A binder to this site on a PIN domain-containing protein from Cyanophyceae faces a mixed chemical problem: aliphatic side chains on neighboring helices sit among charged and polar groups, with exposed backbone where a helix runs into a loop. The structures and binding outcomes described here are all computed, not measured.

Target sequence: MTENKAVKIIIDTNLWISFLIGKELKDLKKLLVAEKILVVISEQILEEITLVTQRPKLQKYFPSNKVDELIQLLRTIGVFINITSEVFICRDAKDNYLLALAKDSDANFLVTGDEDLLVITKFENTEIVTYKELLHKL

Starting 88-residue minibinder: QNSSAVEQAIFNAENLKQSIDKWKSDVESGKSKNKKEAIEQIEFMYAIFIRRMKSLGENDPEAKRIAEKLSAILYRKAQELIDLIKKQ

Here is the predicted structure of the unmutated complex.
Amino acid sequence: MTENKAVKIIIDTNLWISFLIGKELKDLKKLLVAEKILVVISEQILEEITLVTQRPKLQKYFPSNKVDELIQLLRTIGVFINITSEVFICRDAKDNYLLALAKDSDANFLVTGDEDLLVITKFENTEIVTYKELLHKL
Amino acid sequence: QNSSAVEQAIFNAENLKQSIDKWKSDVESGKSKNKKEAIEQIEFMYAIFIRRMKSLGENDPEAKRIAEKLSAILYRKAQELIDLIKKQ
């Protein structure tokens, strides 16, 4: 019997941006190497990372090579999902898109700091957690 | 399932190939900087790619066969690039 120990996770865009500013990318890469996680991606998440990091007032925090390296990594090893579900639970369309991605990917966790998502606790088969909570569950 | 394990393998492999091709172009044009860092990055990317290929082939015999072929092709491309970098 083969058990898949890697958990499938969605990381919201704001958290990706936090990781690019902070030092958490090294820790995330360790989880990938250790086969602890599989990261779910969609074109919308990748496009949003690109757009946010290119905003003029934020560009000084994001050397273009670091953003490109992250995008290359995610495309190389990510679970790529074309979102087809429609979800209308949250007021913010971005939050509904993440729930739709969770449904279509059957992700184990949706990792976010957004209180509107966290209050849901679980959507379909996906637990909604903070990054700190994720680390305790690994 | 949004896309098949075969389609996921091809997508992941195609993107790694594009990264290798870009790095090769950078080396050939003199844009590459730190040899040790570049080799470590290529090795890291190939290692995590291999883990992804194994996962895709776990419960899908056709995906396993395709992933093994893609892994062999990209191994050779990654090694050729590493050898090129070492010559610089």

At the start, binder helix 1 lies against target R75, T76 and F80, while helix 2 covers target V33, L73 and I77. Each design applies its swaps to the parent, the best sequence so far, and is compared with it.

Design 1 is L16->F/A47->V. In helix 1, L16 rests on target T76, while A47 in helix 2 has no lasting contact. The pair ranks better and is kept. F16 stays on T76, V47 remains off the target, and binder R52 gains a hydrogen bond to the target I77 backbone. Larger hydrophobic groups may seat the helices more snugly, though neither swap is tested alone.

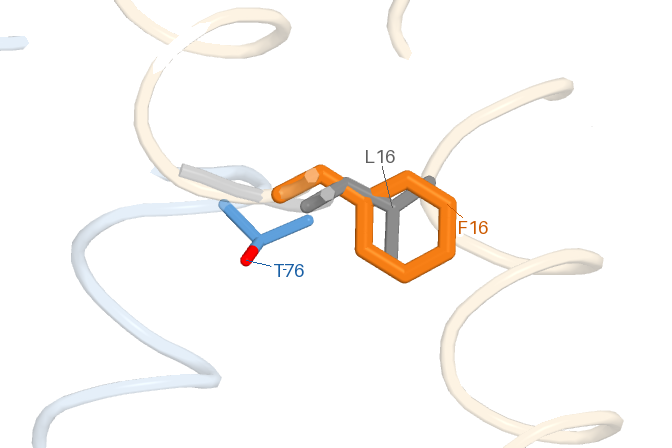
L16->F beside target T76, with the old side chain gray, the new one orange and target residues blue. Here and below, any dashes link polar atoms that lie close in one sampled model; the text goes by what most predictions agree on, which may be fewer bonds.

Design 2 makes D26->W at a helix 1 position with no stable target partner. Predicted affinity increases, and this becomes the parent. W26 lies across target N65, D68 and E69, the pose shifts, and binder S19 now hydrogen-bonds to target Q72. The indole probably supplies a broad packing surface at an acidic patch that would repel aspartate.

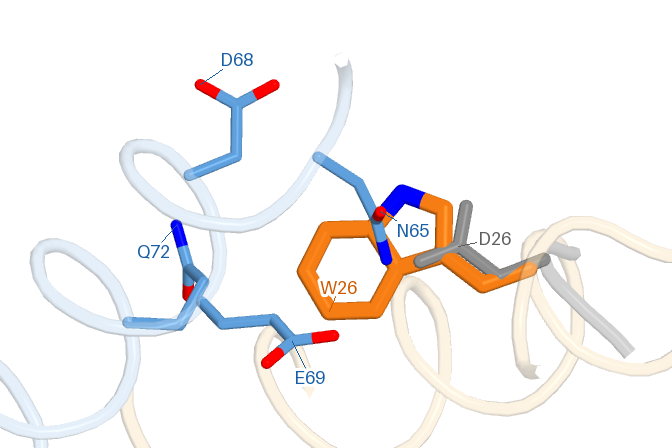
D26->W near target N65, D68, E69 and Q72, with the old binder laid onto the new pose.

In design 3, M45->R replaces a helix 2 methionine lying against target L73 and T76. The calculation strongly disfavors it. No reliable pose emerges, but a plausible cause is the cost of burying a charge against leucine.

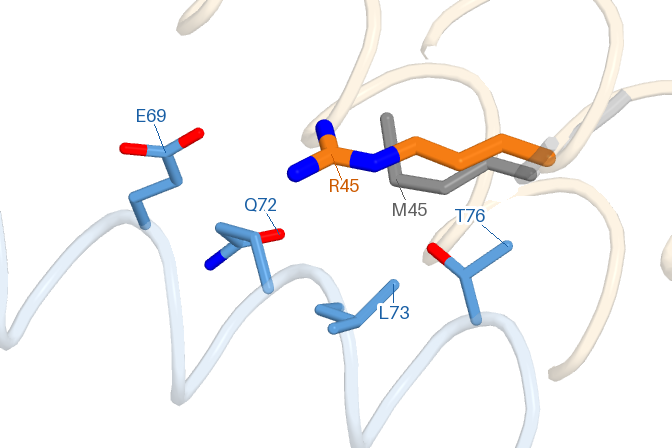
M45->R with target E69, Q72, L73 and T76.

Design 4 combines W23->R/K31->A/I48->L/R52->Y. W23 in helix 1 touches target E69, and loop residue K31 grazes target N65. In helix 2, I48 meets target L32 and I77, and R52 hydrogen-bonds to the target backbone at T76, I77 and G78. The combination is predicted to bind worse. In a shifted pose, R23 bonds to target Q72, A31 still grazes N65, L48 adds target V33, and Y52 leans on target L38 and V79. Losing the arginine's backbone bonds may outweigh the new packing.

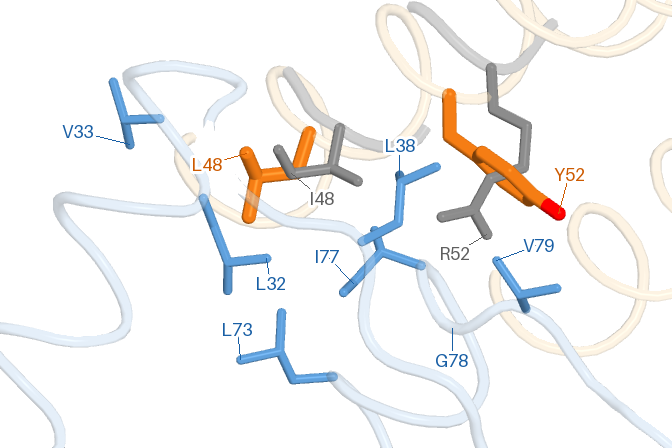
R52->Y and I48->L among target L32, V33, L38, I77 and V79.

Design 5, Q1->N/S25->E, changes the N-terminal residue and a helix 1 position, neither in regular contact with the target. It is favored by the calculation, and both swaps carry forward. N1 hydrogen-bonds to the target N82 backbone, and binder R51 to that of target L32, while E25 stays clear. These bonds may help, but the credit cannot be divided between the swaps.

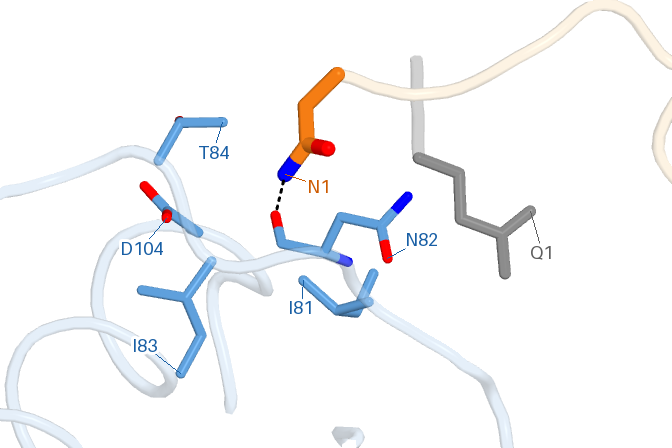
Q1->N near target I81, N82 and I83, with the old binder laid onto the new pose.

Design 6 is F11->M/R52->P. F11 in helix 1 sits against target F80, and R52 holds the target backbone from T76 to G78. It ranks far worse and yields no trustworthy pose. Proline cannot donate the arginine's hydrogen bonds and probably distorts helix 2; losing the ring at position 11 may also matter.

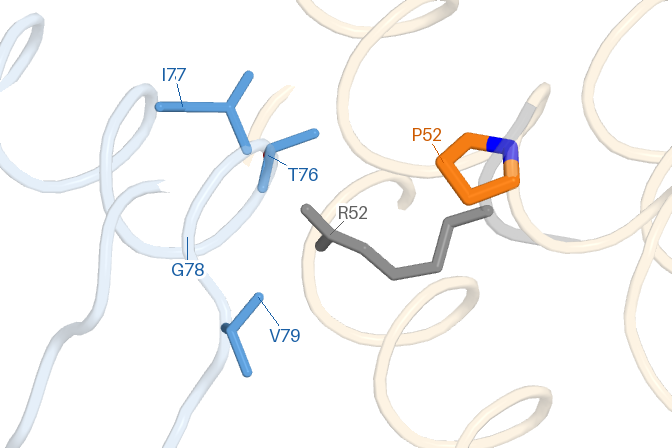
R52->P near target T76 through V79, with the variant laid onto the parent's pose.

Design 7 brings I50->V/R51->Q/S55->K/D60->T. Of these, only R51 in helix 2 engages the target, through a salt bridge with E35 and bonds to the L32 and V33 backbone. The design is predicted to bind more tightly and becomes the parent. Q51 keeps the V33 bond and lies against E35, which K55 just reaches; V50 and T60 stay off the interface. Binder V47 and I48 gain contact with target V33, so closer packing may more than repay the lost salt bridge.

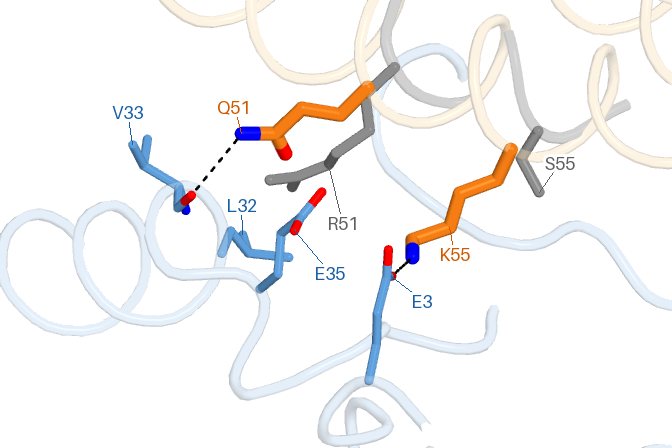
R51->Q and S55->K beside target L32, V33 and E35.

Design 8 pairs F44->L/R52->K in helix 2. F44 nestles among target K29, L32, V33, L73 and I77, and R52 bonds to the target I77 and G78 backbone. Predicted affinity decreases sharply. L44 retains only K29 and L73, while K52 bonds to the target backbone at T76 and G78. Leucine seems too small for this hydrophobic patch, although the lysine may share the blame.

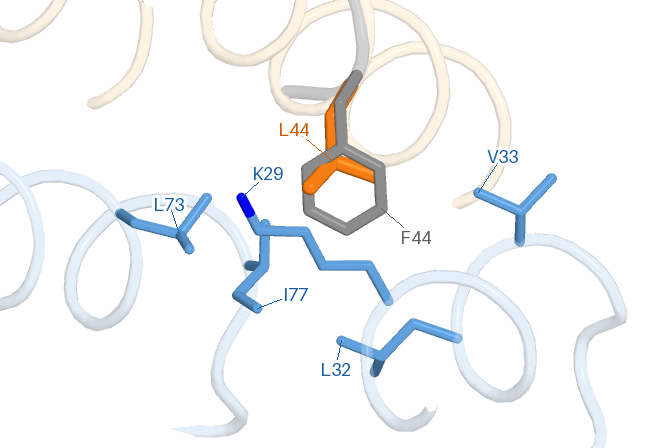
F44->L among target K29, L32, V33, L73 and I77.

Design 9 makes F16->P/K31->R/V47->D/R52->E, at residues that respectively contact target T76, N65, V33 and the I77/G78 backbone. It is predicted to bind far more weakly, and its placement is too uncertain to assign contacts. Likely liabilities include proline within a helix, aspartate against valine, and glutamate facing carbonyl oxygens.

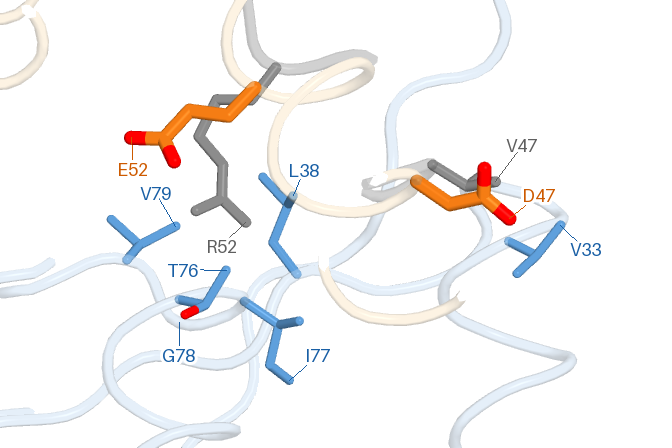
R52->E and V47->D near target V33, I77 and G78, with the variant laid onto the parent's pose.

Design 10 is S29->E/R52->K. S29 in helix 1 has no persistent contact, whereas R52 bonds to the target backbone at I77 and G78. This design ranks worse. E29 finds no partner, K52 bonds to the backbone of target T76 and G78, and binder W26 and K31 lose touch with target Q72 and N65, respectively. Positive charge alone may not replace arginine's flat, branched donor group, though E29 could also contribute.

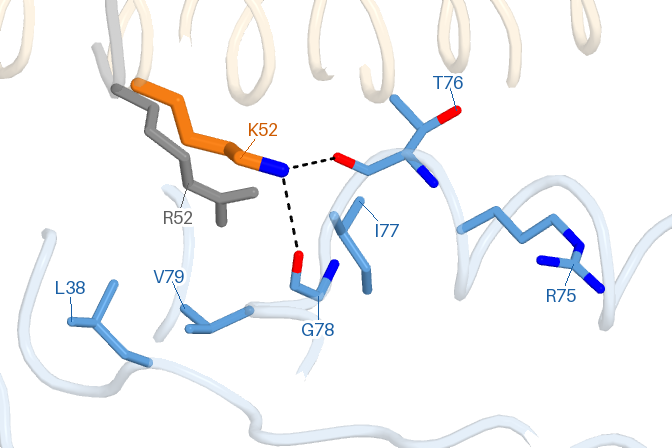
R52->K beside target T76, I77, G78 and V79.

In design 11, W23->Y changes the aromatic ring resting on target E69. The calculation disfavors the swap. Y23 only brushes E69, and the W26 contact with target Q72 and the K31 contact with target N65 again disappear. The larger indole probably helps seat this end of helix 1.

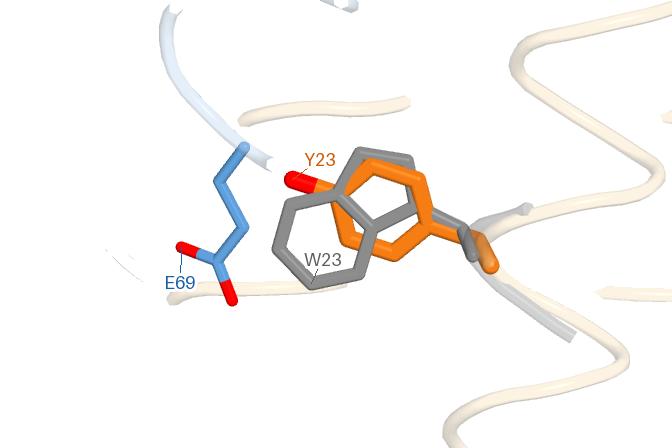
W23->Y next to target E69.

Design 12 combines K31->E/Q41->V/V47->L/I48->R. K31 touches target N65, Q41 in helix 2 bonds to target K29 and meets L73, V47 touches target V33, and I48 covers target L32, V33 and I77. Predicted binding is far worse, with no dependable pose. Arginine in the hydrophobic patch is a likely culprit, but the other swaps cannot be excluded.

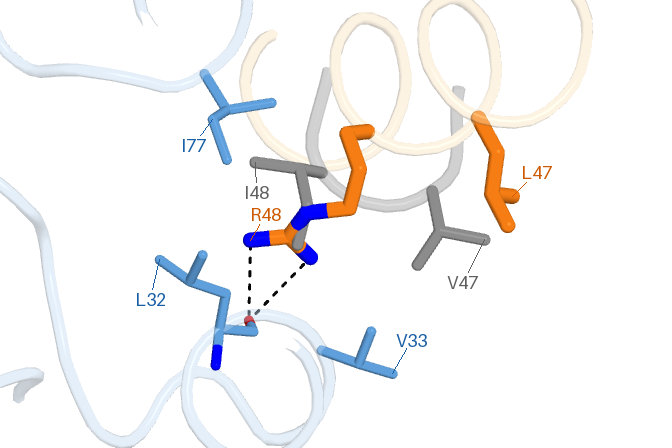
I48->R and V47->L with target L32, V33 and I77.

Design 13, F16->L/R52->F, alters the residues on target T76 and the target I77/G78 backbone. It ranks far worse than the parent. L16 still meets T76, but F52 merely rests against target V79, and binder V47 leaves target V33. A phenyl ring cannot donate hydrogen bonds, which may explain the loss together with the smaller side chain at position 16.

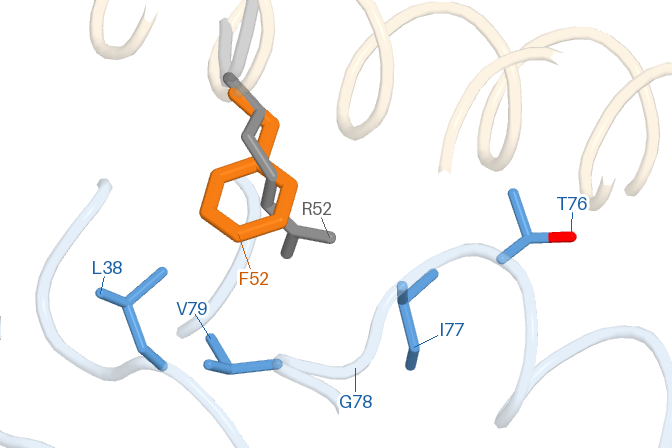
R52->F near target L38, I77, G78 and V79.

Design 14 is S19->G/K31->Q/Q51->N/R52->E. S19 in helix 1 hydrogen-bonds to target Q72 and T76, K31 meets target N65, and Q51 and R52 bond to the target backbone at V33 and I77/G78, respectively. Predicted affinity decreases greatly. G19 and Q31 hardly reach those partners, N51 bonds to target E35 instead, and E52 only grazes target L38. Losing backbone bonds from both binder helices is the probable cause.

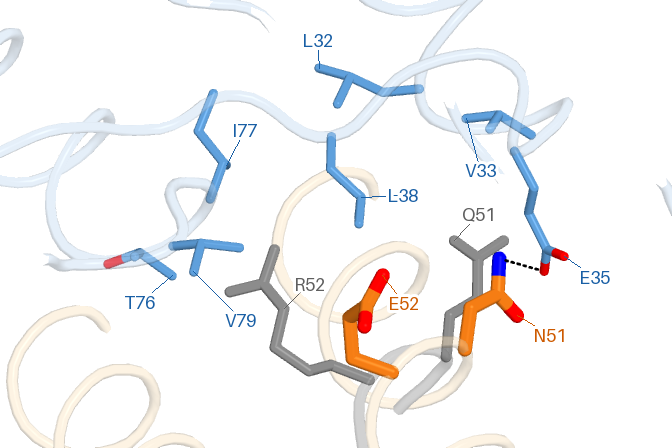
Q51->N and R52->E near target V33, E35, L38 and I77.

Design 15 makes Q18->T/M45->N. Q18 in helix 1 skims target Q72 and R75, while M45 presses on target L73 and T76. The pair is heavily disfavored by the calculation. T18 still skims Q72, N45 keeps T76 but loses L73, and binder S19 loses its bonds to Q72. Together with design 3, this suggests that position 45 needs a nonpolar side chain.

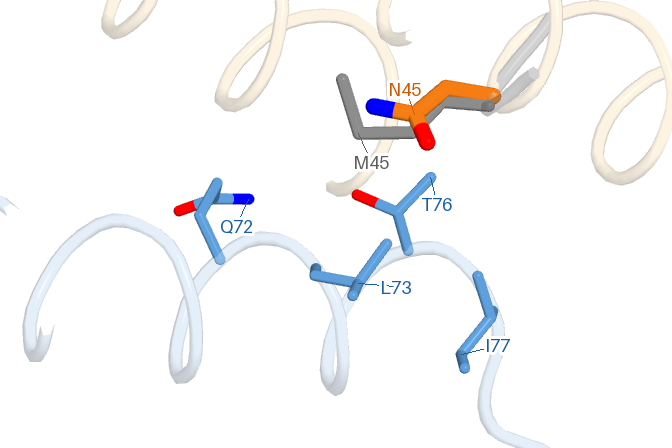
M45->N with target Q72, L73, T76 and I77.

Design 16 is N15->Y/F16->S in helix 1, where N15 bonds to the target R75 backbone and F16 covers target T76. It is predicted to bind much more weakly. Y15 hydrogen-bonds to target E43 and R75 and meets target F80, and S16 bonds to the T76 backbone. However, binder S19 loses its bonds to target Q72, and W26 its contact there, so the new interactions may pull helix 1 out of a better fit.

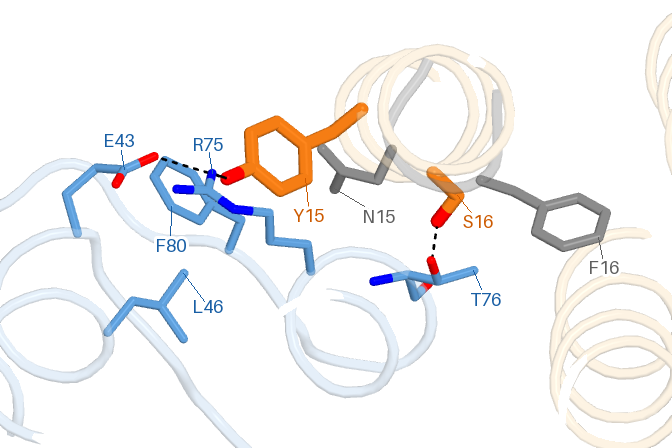
N15->Y and F16->S near target E43, R75, T76 and F80, with the old binder laid onto the new pose.

The best overall is design 7, which ranks far better than the start and has a confidently predicted interface. It carries Q1->N/L16->F/S25->E/D26->W/A47->V/I50->V/R51->Q/S55->K/D60->T.

Final sequence: NNSSAVEQAIFNAENFKQSIDKWKEWVESGKSKNKKEAIEQIEFMYVIFVQRMKKLGENTPEAKRIAEKLSAILYRKAQELIDLIKKQ

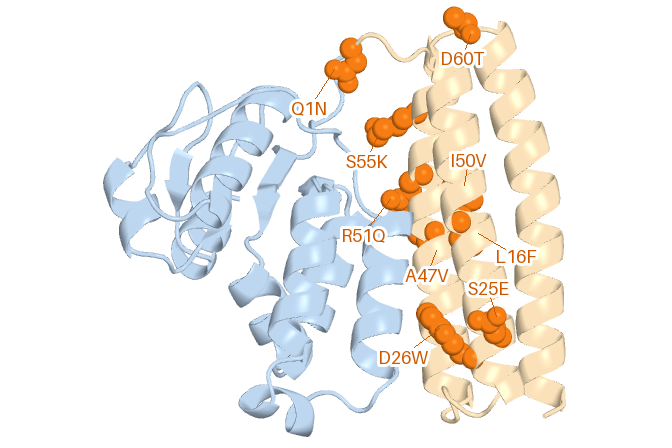
The final complex, with the target pale blue, the binder pale orange and side chains that differ from the start as orange spheres.

The predictions favor a hydrophobic center on binder helix 2, with aromatic F44 and nonpolar M45, V47 and I48 covering target L32, V33, L73 and I77. Around it, they favor hydrogen bonds to the target backbone from N15, S19, Q51 and especially R52: every design replacing that arginine ranks worse, though each also contains other swaps. Position 51 can do without a salt bridge. On helix 1, the preference is for large aromatics, with F16 on target T76 and tryptophans at 23 and 26 over the target surface around E69. The calculations argue against charged or polar groups in the hydrophobic center, smaller side chains at the aromatic positions, proline in either helix, and trading backbone hydrogen bonds for packing at the rim.